Client: The target is the bacterial ribonuclease VapC: MPKTLLDTDILSEYLKGHDRNVIRRAADYARRHGVFTFTSVTVHEIAYGLELKDAPAQLQKALLWLNQNEEITPTAADYLQAATIKATARKQGSIVELPDCLIAAVAIRLGLPLATGNTEDFQAIQRTAVALHIENWRNP

The starting minibinder is: DEEEERRQRVLELLLELELDADDDEEPLYFLLPPRQARFMDRFLERKGVDATVELVDEDDGLSDYRRTLPDGKVIKVVVDRRAQ

Backbone model:
């Protein structure tokens, strides 16, 4: 099982513990790699969701746990590639939002497969980019 | 070693936050290797927390435990039996 970038959907699902397939994949991954890898975009989205719910204690717990893992900060180059991905997808008839485009750009730059349960948006991104590999951790 | 002690200290902090959390906040879910799970149990015992432990599910080397505290709070733990 190679080093893998986790998208927001998978990491959020891991923290909730509801999807057995996600938990099984996460356990196998953690046993091999020791820590999860995700972007600052994902940390932002998790923090935003908890702020929106007025859940400060949950936010503190989530940030403490996230800090035990590997966080990748998007570069200026990642933002420019995300713009190309987003524009290309739009011209192809798909609307993809900046967070997913940034996560995809980071995965491509680092040569990492992307773990996601939201395959539709990343398949639209895949059609614009040549090197994005997707693994659906919600599948058995 | 220093890494294991650090993981244990972080687990202690997370458990203290969980024990102090209001009932209406979503509890944290814990995926732990067996050594960390045993550490969790010793920590709760030292704190005098009389938890009822229930094995809810077991497959693929994962054991799902539910720990119910005296105030009704639930701590969910999955132990990966194939880990250290």
């Amino acid at each position: 099982m190679p080093k893998t970038l986790l998208d927001t959907d998978i990491l959020s699902e891991y923290l909730k513990g509801h999807d057995r397939n996600v938990i099984r994949r996460a356990a196998d991954y953690a046993r091999r790699h020791g820590v999860f890898t995700f972007t600052s975009v994902t940390v932002h989205e998790i923090a935003y969701g908890l702020e929106l719910k007025d859940a400060p204690a949950q936010l503190q717990k989530a940030l403490l746990w996230l800090n035990q893992n590997e966080e990748i900060t998007p570069t200026a180059a990642d933002y420019l590639q995300a713009a190309t991905i987003k524009a290309t997808a739009r011209k192809q008839g798909s609307i993809v939002e900046l967070p997913d485009c940034l996560i995809a750009a980071v995965a491509i730059r680092l040569g990492l497969p992307l773990a996601t349960g939201n395959t539709e948006d990343f398949q639209a991104i895949q059609r614009t980019a040549v090197a994005l590999h997707i693994e659906n951790w919600r599948n058995p | 070693d220093e890494e294991e002690e650090r993981r244990q200290r972080v687990l202690e902090l997370l458990l203290e936050l969980e024990l102090d959390a209001d009932d209406d906040e979503e509890p944290l879910y814990f995926l732990l290797p067996p050594r960390q799970a045993r550490f969790m149990d010793r920590f709760l015992e030292r704190k005098g927390v009389d938890a009822t432990v229930e094995l809810v599910d077991e497959d693929d080397g994962l054991s799902d435990y539910r720990r119910t505290l005296p105030d009704g709070k639930v701590i969910k733990v999955v132990v990966d039996r194939r880990a250290q």

Consultant: All structures and binding changes here are computed, reflecting how a prediction model judges each variant's interface, and none is measured.

Client: In the first trial, is L62Q a tighter or a looser binder than the starting design, our reference?

Consultant: Far looser, by prediction. The binder's L62, on strand 3, rests against target R20 and R24, whose long stems offer a greasy surface. Glutamine is polar and probably covers them poorly, though the variant has no reliable pose to inspect.

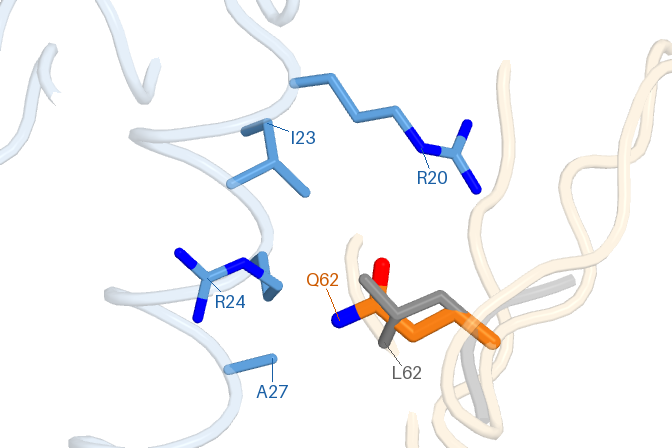
L62Q beside target R20, I23, R24 and A27, with the old side chain gray, the new one orange and target residues blue. Only one of the repeated predictions is pictured each time, with dashes for its possible hydrogen bonds; the text goes by what most predictions agree on, which may be fewer bonds.

Client: Is L14D/E26N/L28D/D80Y better, worse or the same as the reference?

Consultant: Much worse, with no dependable pose predicted. In the reference, binder L14 on helix 1 touches target K61 and L64, and binder L28 in a loop also touches K61. The backbone of binder E26 hydrogen-bonds to target Q58, and binder D80 pairs with target R31. Trading leucines for charges may be costly, but no replacement can be singled out.

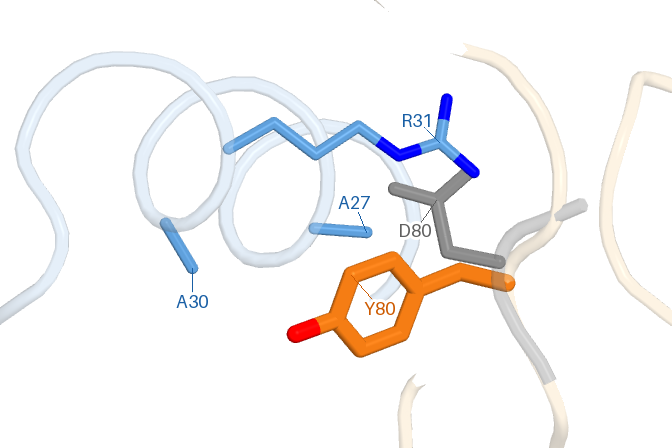
D80Y with target A27, A30 and R31.

Client: Does L62R bind more tightly than the reference?

Consultant: No, predicted binding is weaker. The arginine leaves target R20 and R24 for A27 and a salt bridge with target D28, close to the like charge of R31. Binder D59 and D60 lose their salt bridges to R20 and R24. As with glutamine, a polar side chain seems a poor substitute for this leucine.

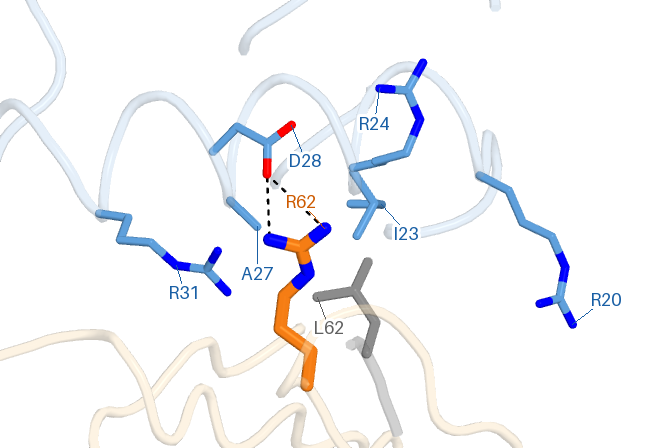
L62R with target R20, R24, A27, D28 and R31.

Client: Is binding lost with E25L?

Consultant: No, it is predicted to be preserved. In its loop, binder E25 touches target A57 and Q58 and hydrogen-bonds to the Q58 backbone. Leucine gives up that bond and lies against A55 and Q58, apparently an even trade. The reference keeps E25.

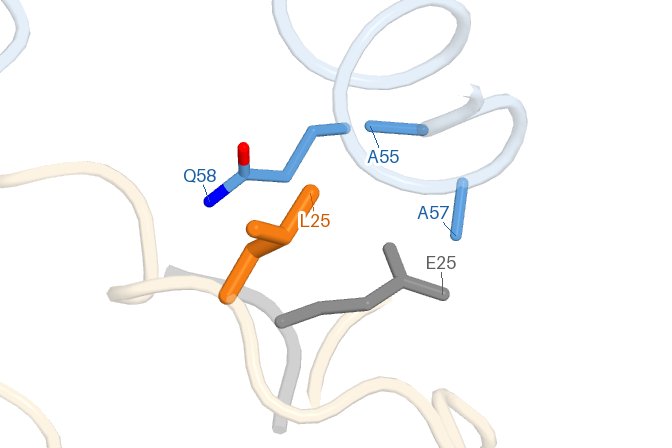
E25L with target A55, A57 and Q58.

Client: Is A83L tighter or looser than the reference?

Consultant: Looser, in the model. Either side chain, near the binder's C-terminus, touches target R31. With leucine, however, binder D80 loses its salt bridge to R31, and binder D59 and L62 let go of target R20. The extra bulk may nudge this side of the binder out of place.

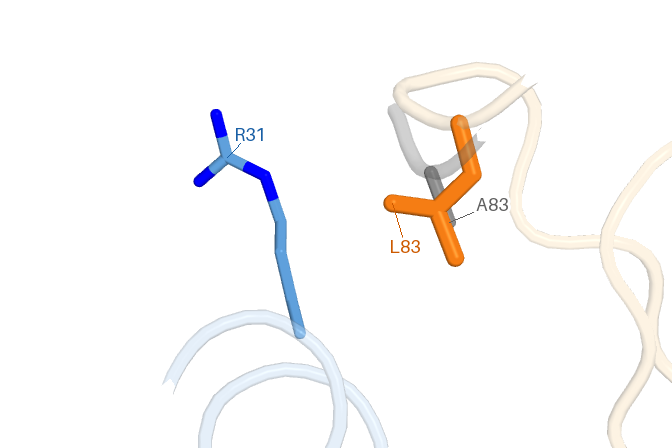
A83L with target R31.

Client: How does V10N/D59W/D60T/D80L compare: better, worse or the same?

Consultant: Worse, and the predicted pose shifts. On binder helix 1, N10 trades valine's contact with target Q68 for L64 and a hydrogen bond to N67. Binder W59, T60 and L80 still touch target R20, R24 and R31 respectively, but cannot form the aspartates' salt bridges. Lost charge pairing is a plausible cause, though these replacements come together.

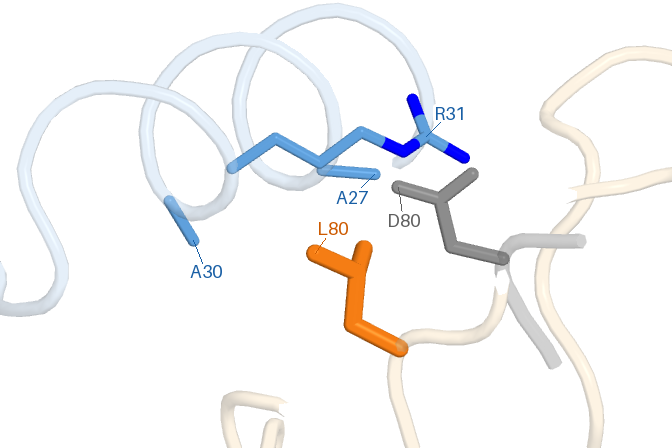
D80L with target A27, A30 and R31.

Client: Does V10E bind the target more tightly?

Consultant: No, computed binding is essentially unchanged. Glutamate touches target Q68 as valine does, while binder L14 moves from target K61 toward W65 and binder R6 loses its hydrogen bond to Q68. The position seems to tolerate charge, and V10 stays.

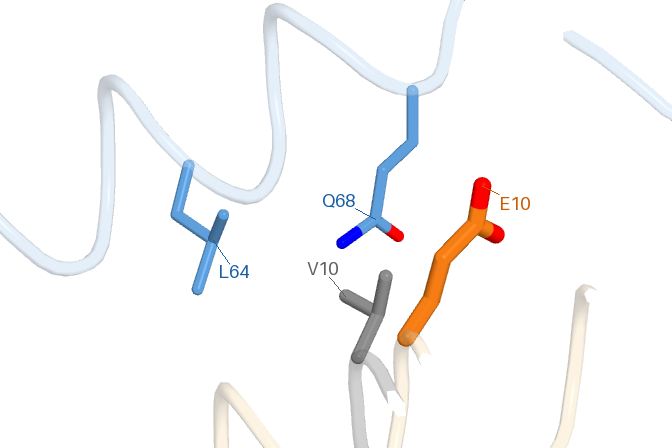
V10E with target L64 and Q68.

Client: Is binding lost with L14Y/E18S/E26D/D80E?

Consultant: Yes, predicted binding declines sharply, leaving no trustworthy pose. Tyrosine puts a bulky ring where binder L14 meets target K61 and L64, and serine removes binder E18's salt bridge to K61. The other replacements keep their charge but change their reach near target Q58 and R31. Any of them could contribute.

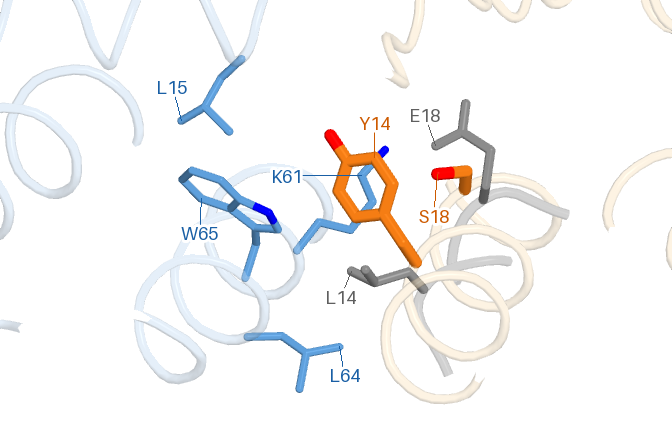
L14Y and E18S with target L15, K61, L64 and W65.

Client: Is L14M a tighter or a looser binder?

Consultant: Tighter, by prediction. Methionine keeps the leucine's contacts with target K61 and L64 and also reaches W65, while binder E18 and L28 gain hydrogen bonds to target Q58. A longer, flexible, nonpolar chain seems to fit this patch better. L14M becomes the reference.

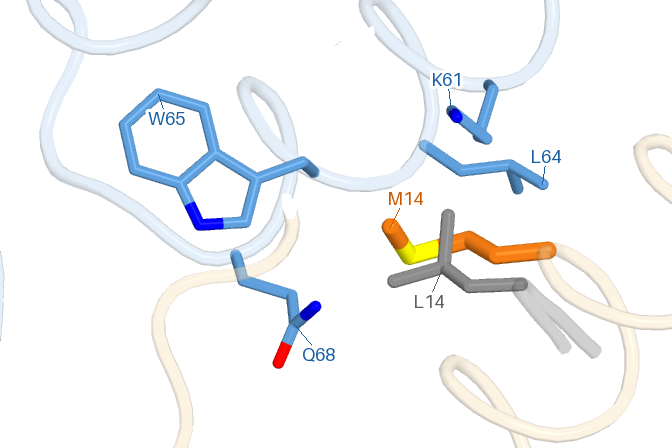
L14M with target K61, L64, W65 and Q68.

Client: Is M14D better, worse or the same as that reference?

Consultant: Far worse, as modelled. Aspartate forms a salt bridge with target K61 but loses L64 and W65, and binder E18 and L28 lose their hydrogen bonds to Q58. The charge pair apparently cannot repay the loss of hydrophobic packing.

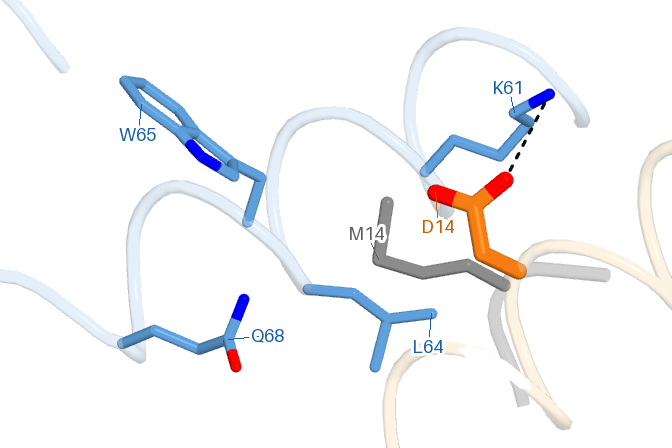
M14D with target K61, L64, W65 and Q68.

Client: Does R7Y/E26N/V78D/R82W bind more tightly?

Consultant: No, binding is expected to be much weaker, and no credible pose emerges. In the reference, binder R7, E26 and V78 only graze the target, while binder R82 lies against target R31 despite their like charges. These contacts do not explain so large a drop. Aspartate at 78 might disturb the binder's own strand 4, but that is conjecture.

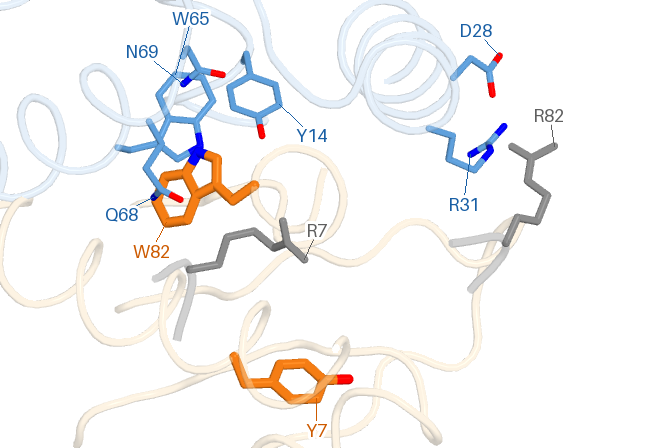
R82W and R7Y, laid onto the earlier design's pose, with target D28, R31, W65 and Q68.

Client: Is binding lost with L17A?

Consultant: No, the prediction is a gain. On binder helix 1, L17 touches target Q60 and K61, whereas alanine touches only Q60. Reduced contact does not itself explain an improvement, though the smaller side chain may relieve crowding around K61. L17A joins L14M in the reference.

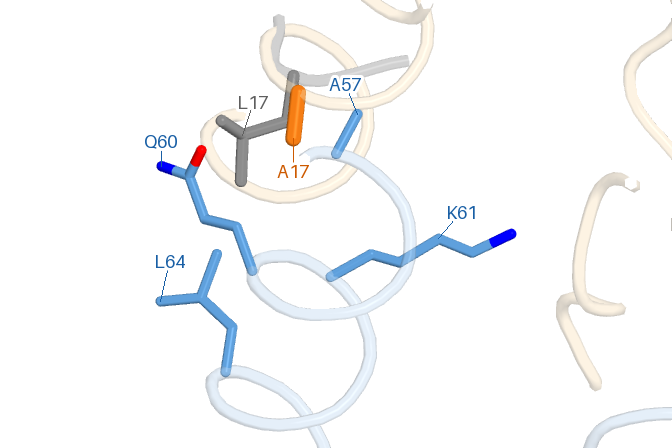
L17A with target A57, Q60, K61 and L64.

Client: Is F30H tighter or looser?

Consultant: Neither; predicted affinity matches the reference. On binder strand 1, histidine keeps the ring contact with target K61 and adds a hydrogen bond. Meanwhile binder L62 and D64 lose hold of target R20, which may offset that. F30 stays.

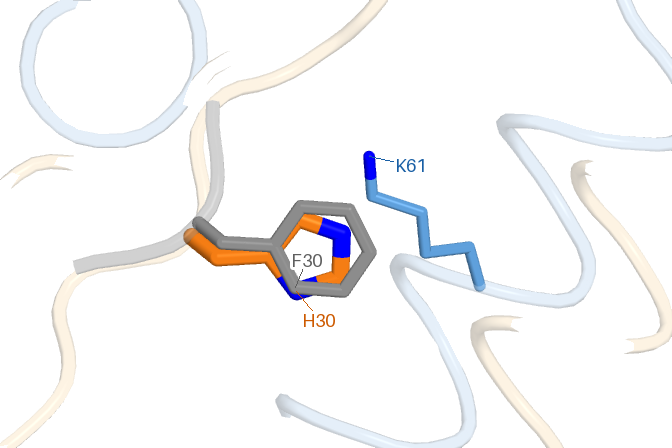
F30H with target K61.

Client: Is E58P/L62N/D64F/R82Y better, worse or the same?

Consultant: Much worse, by prediction. Binder L62 lies across target R20, I23 and R24, but asparagine only brushes A27 and R31. Binder F64 swaps a salt bridge with R20 for contact with I23, and Y82 stays on R31. Proline, with no lasting target contact, may distort binder strand 2. The result fits the earlier polar replacements at 62 without isolating that position.

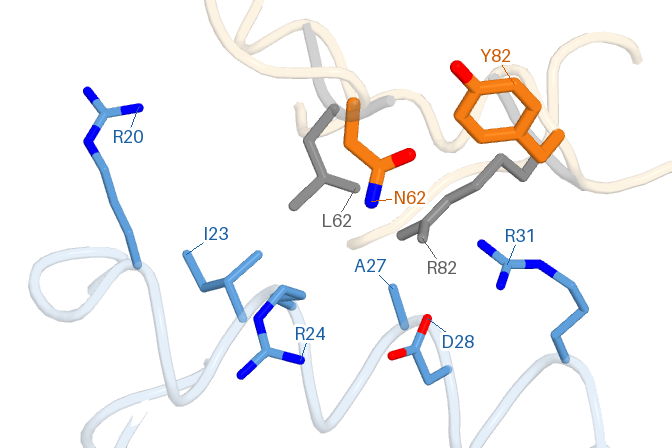
L62N and R82Y with target R20, I23, R24, A27 and R31.

Client: Does A51P bind more tightly than the reference?

Consultant: No, modelled binding is about the same. Neither residue in this binder loop makes lasting contact with the target. Binder L62 loses touch with target R20, apparently at little cost. The reference keeps A51.

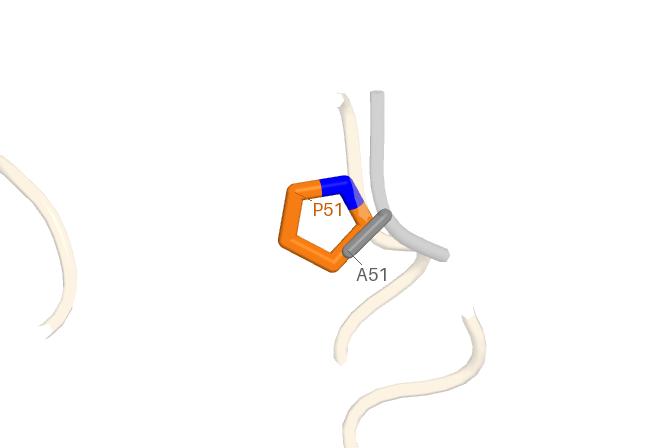
A51P, with no target residue close enough to be drawn.

Client: Is binding lost with D1S/E18D/Y29V/D64Y?

Consultant: No, it is predicted to improve. Binder position 1 stays clear of the target. Binder D18 keeps the bonds to target Q58 and K61 and now also packs against K61. In the binder's loop, V29 gives up target K16 but keeps G17 and a backbone hydrogen bond with L15, while neighbouring L28 gains contact with target K61 and A62.

On strand 3, binder Y64 exchanges a salt bridge with target R20 for packing against R20 and I23, a surface that should suit an aromatic ring. The credit cannot be divided, and all four replacements enter the reference.

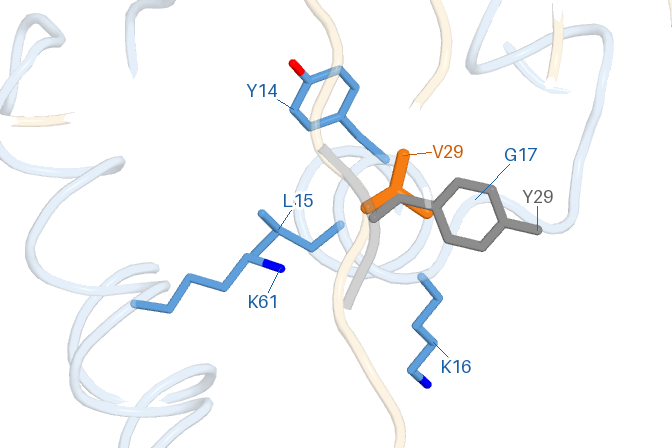
Y29V with target Y14, L15, K16, G17 and K61.

Client: Is E25D/V29I/D57Q/L62A tighter or looser than the new reference?

Consultant: Looser, in the model. The shorter binder D25 loses its hydrogen bonds to the backbone of target A57 and Q58, and I29 shifts from target G17 to Y14 and L15. Binder Q57 makes a hydrogen bond to target R20 in place of a salt bridge. Binder A62 no longer reaches I23 or R24, and D60 releases R24 too. Several losses could share the blame.

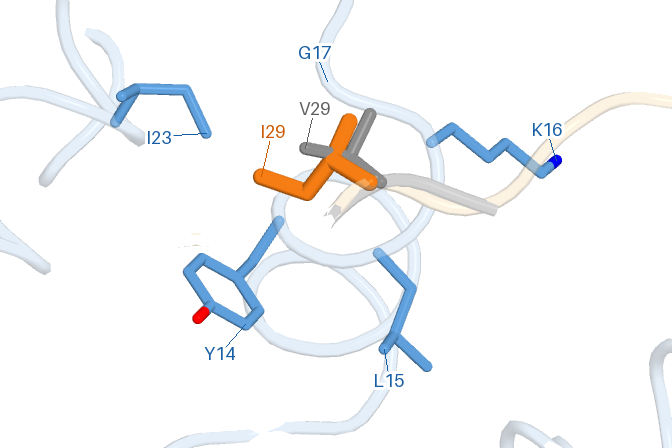
V29I with target Y14, L15, K16, G17 and I23.

Client: Is L28W better, worse or the same?

Consultant: Worse, as predicted. Binder L28 nestles among target L15, Q58, K61 and A62, with its backbone hydrogen-bonded to Q58 and K61. Tryptophan reaches target L50 but loses the Q58 contact and those bonds, and binder D18 and E25 lose bonds to Q58 and A57. The ring is probably too large for the loop to stay seated.

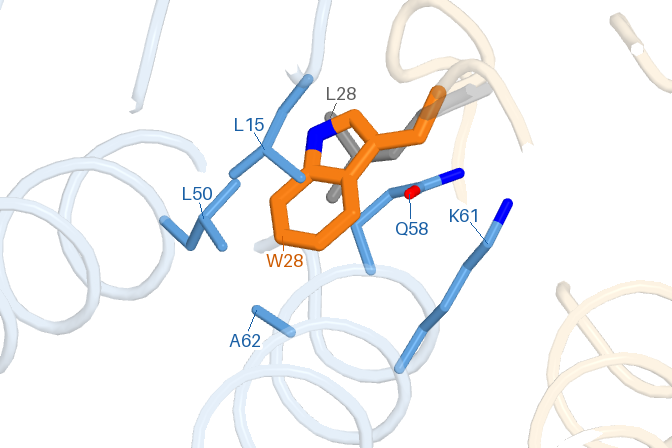
L28W with target L15, L50, Q58, K61 and A62.

Client: Which design is best overall?

Consultant: The one carrying D1S/L14M/L17A/E18D/Y29V/D64Y. It has a confidently modelled interface and is predicted to bind far better than the start. Its sequence is: SEEEERRQRVLELMLEADLDADDDEEPLVFLLPPRQARFMDRFLERKGVDATVELVDEDDGLSYYRRTLPDGKVIKVVVDRRAQ

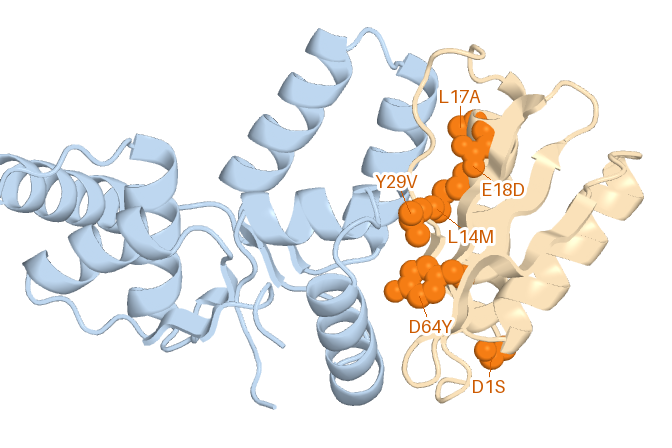
The whole final complex, with the target pale blue, the binder pale orange and side chains that differ from the start as orange spheres.

Client: What does this target want from a binder?

Consultant: The predictions favor nonpolar packing, flanked by acidic residues, on two helical patches. At the target's Q58 to W65 stretch, they favor methionine at binder 14, a small residue at 17 and leucine at 28, with the loop's backbone bonded to target Q58, K61 and L15. The best design also pairs binder D18 with K61.

At the target's R20 to R31 stretch, they favor leucine at binder 62 against I23 and R24. The best design sets Y64 beside it and meets the target's arginines with D57, D59, D60 and D80, though none of these is tested alone. Binder positions 10, 25, 30 and 51 each tolerate the single replacement tried.

The predictions argue against aspartate at binder 14, polar or charged side chains at 62, and added bulk at 28 or 83. A new salt bridge at 14 or 62 does not appear to make up for the packing it displaces.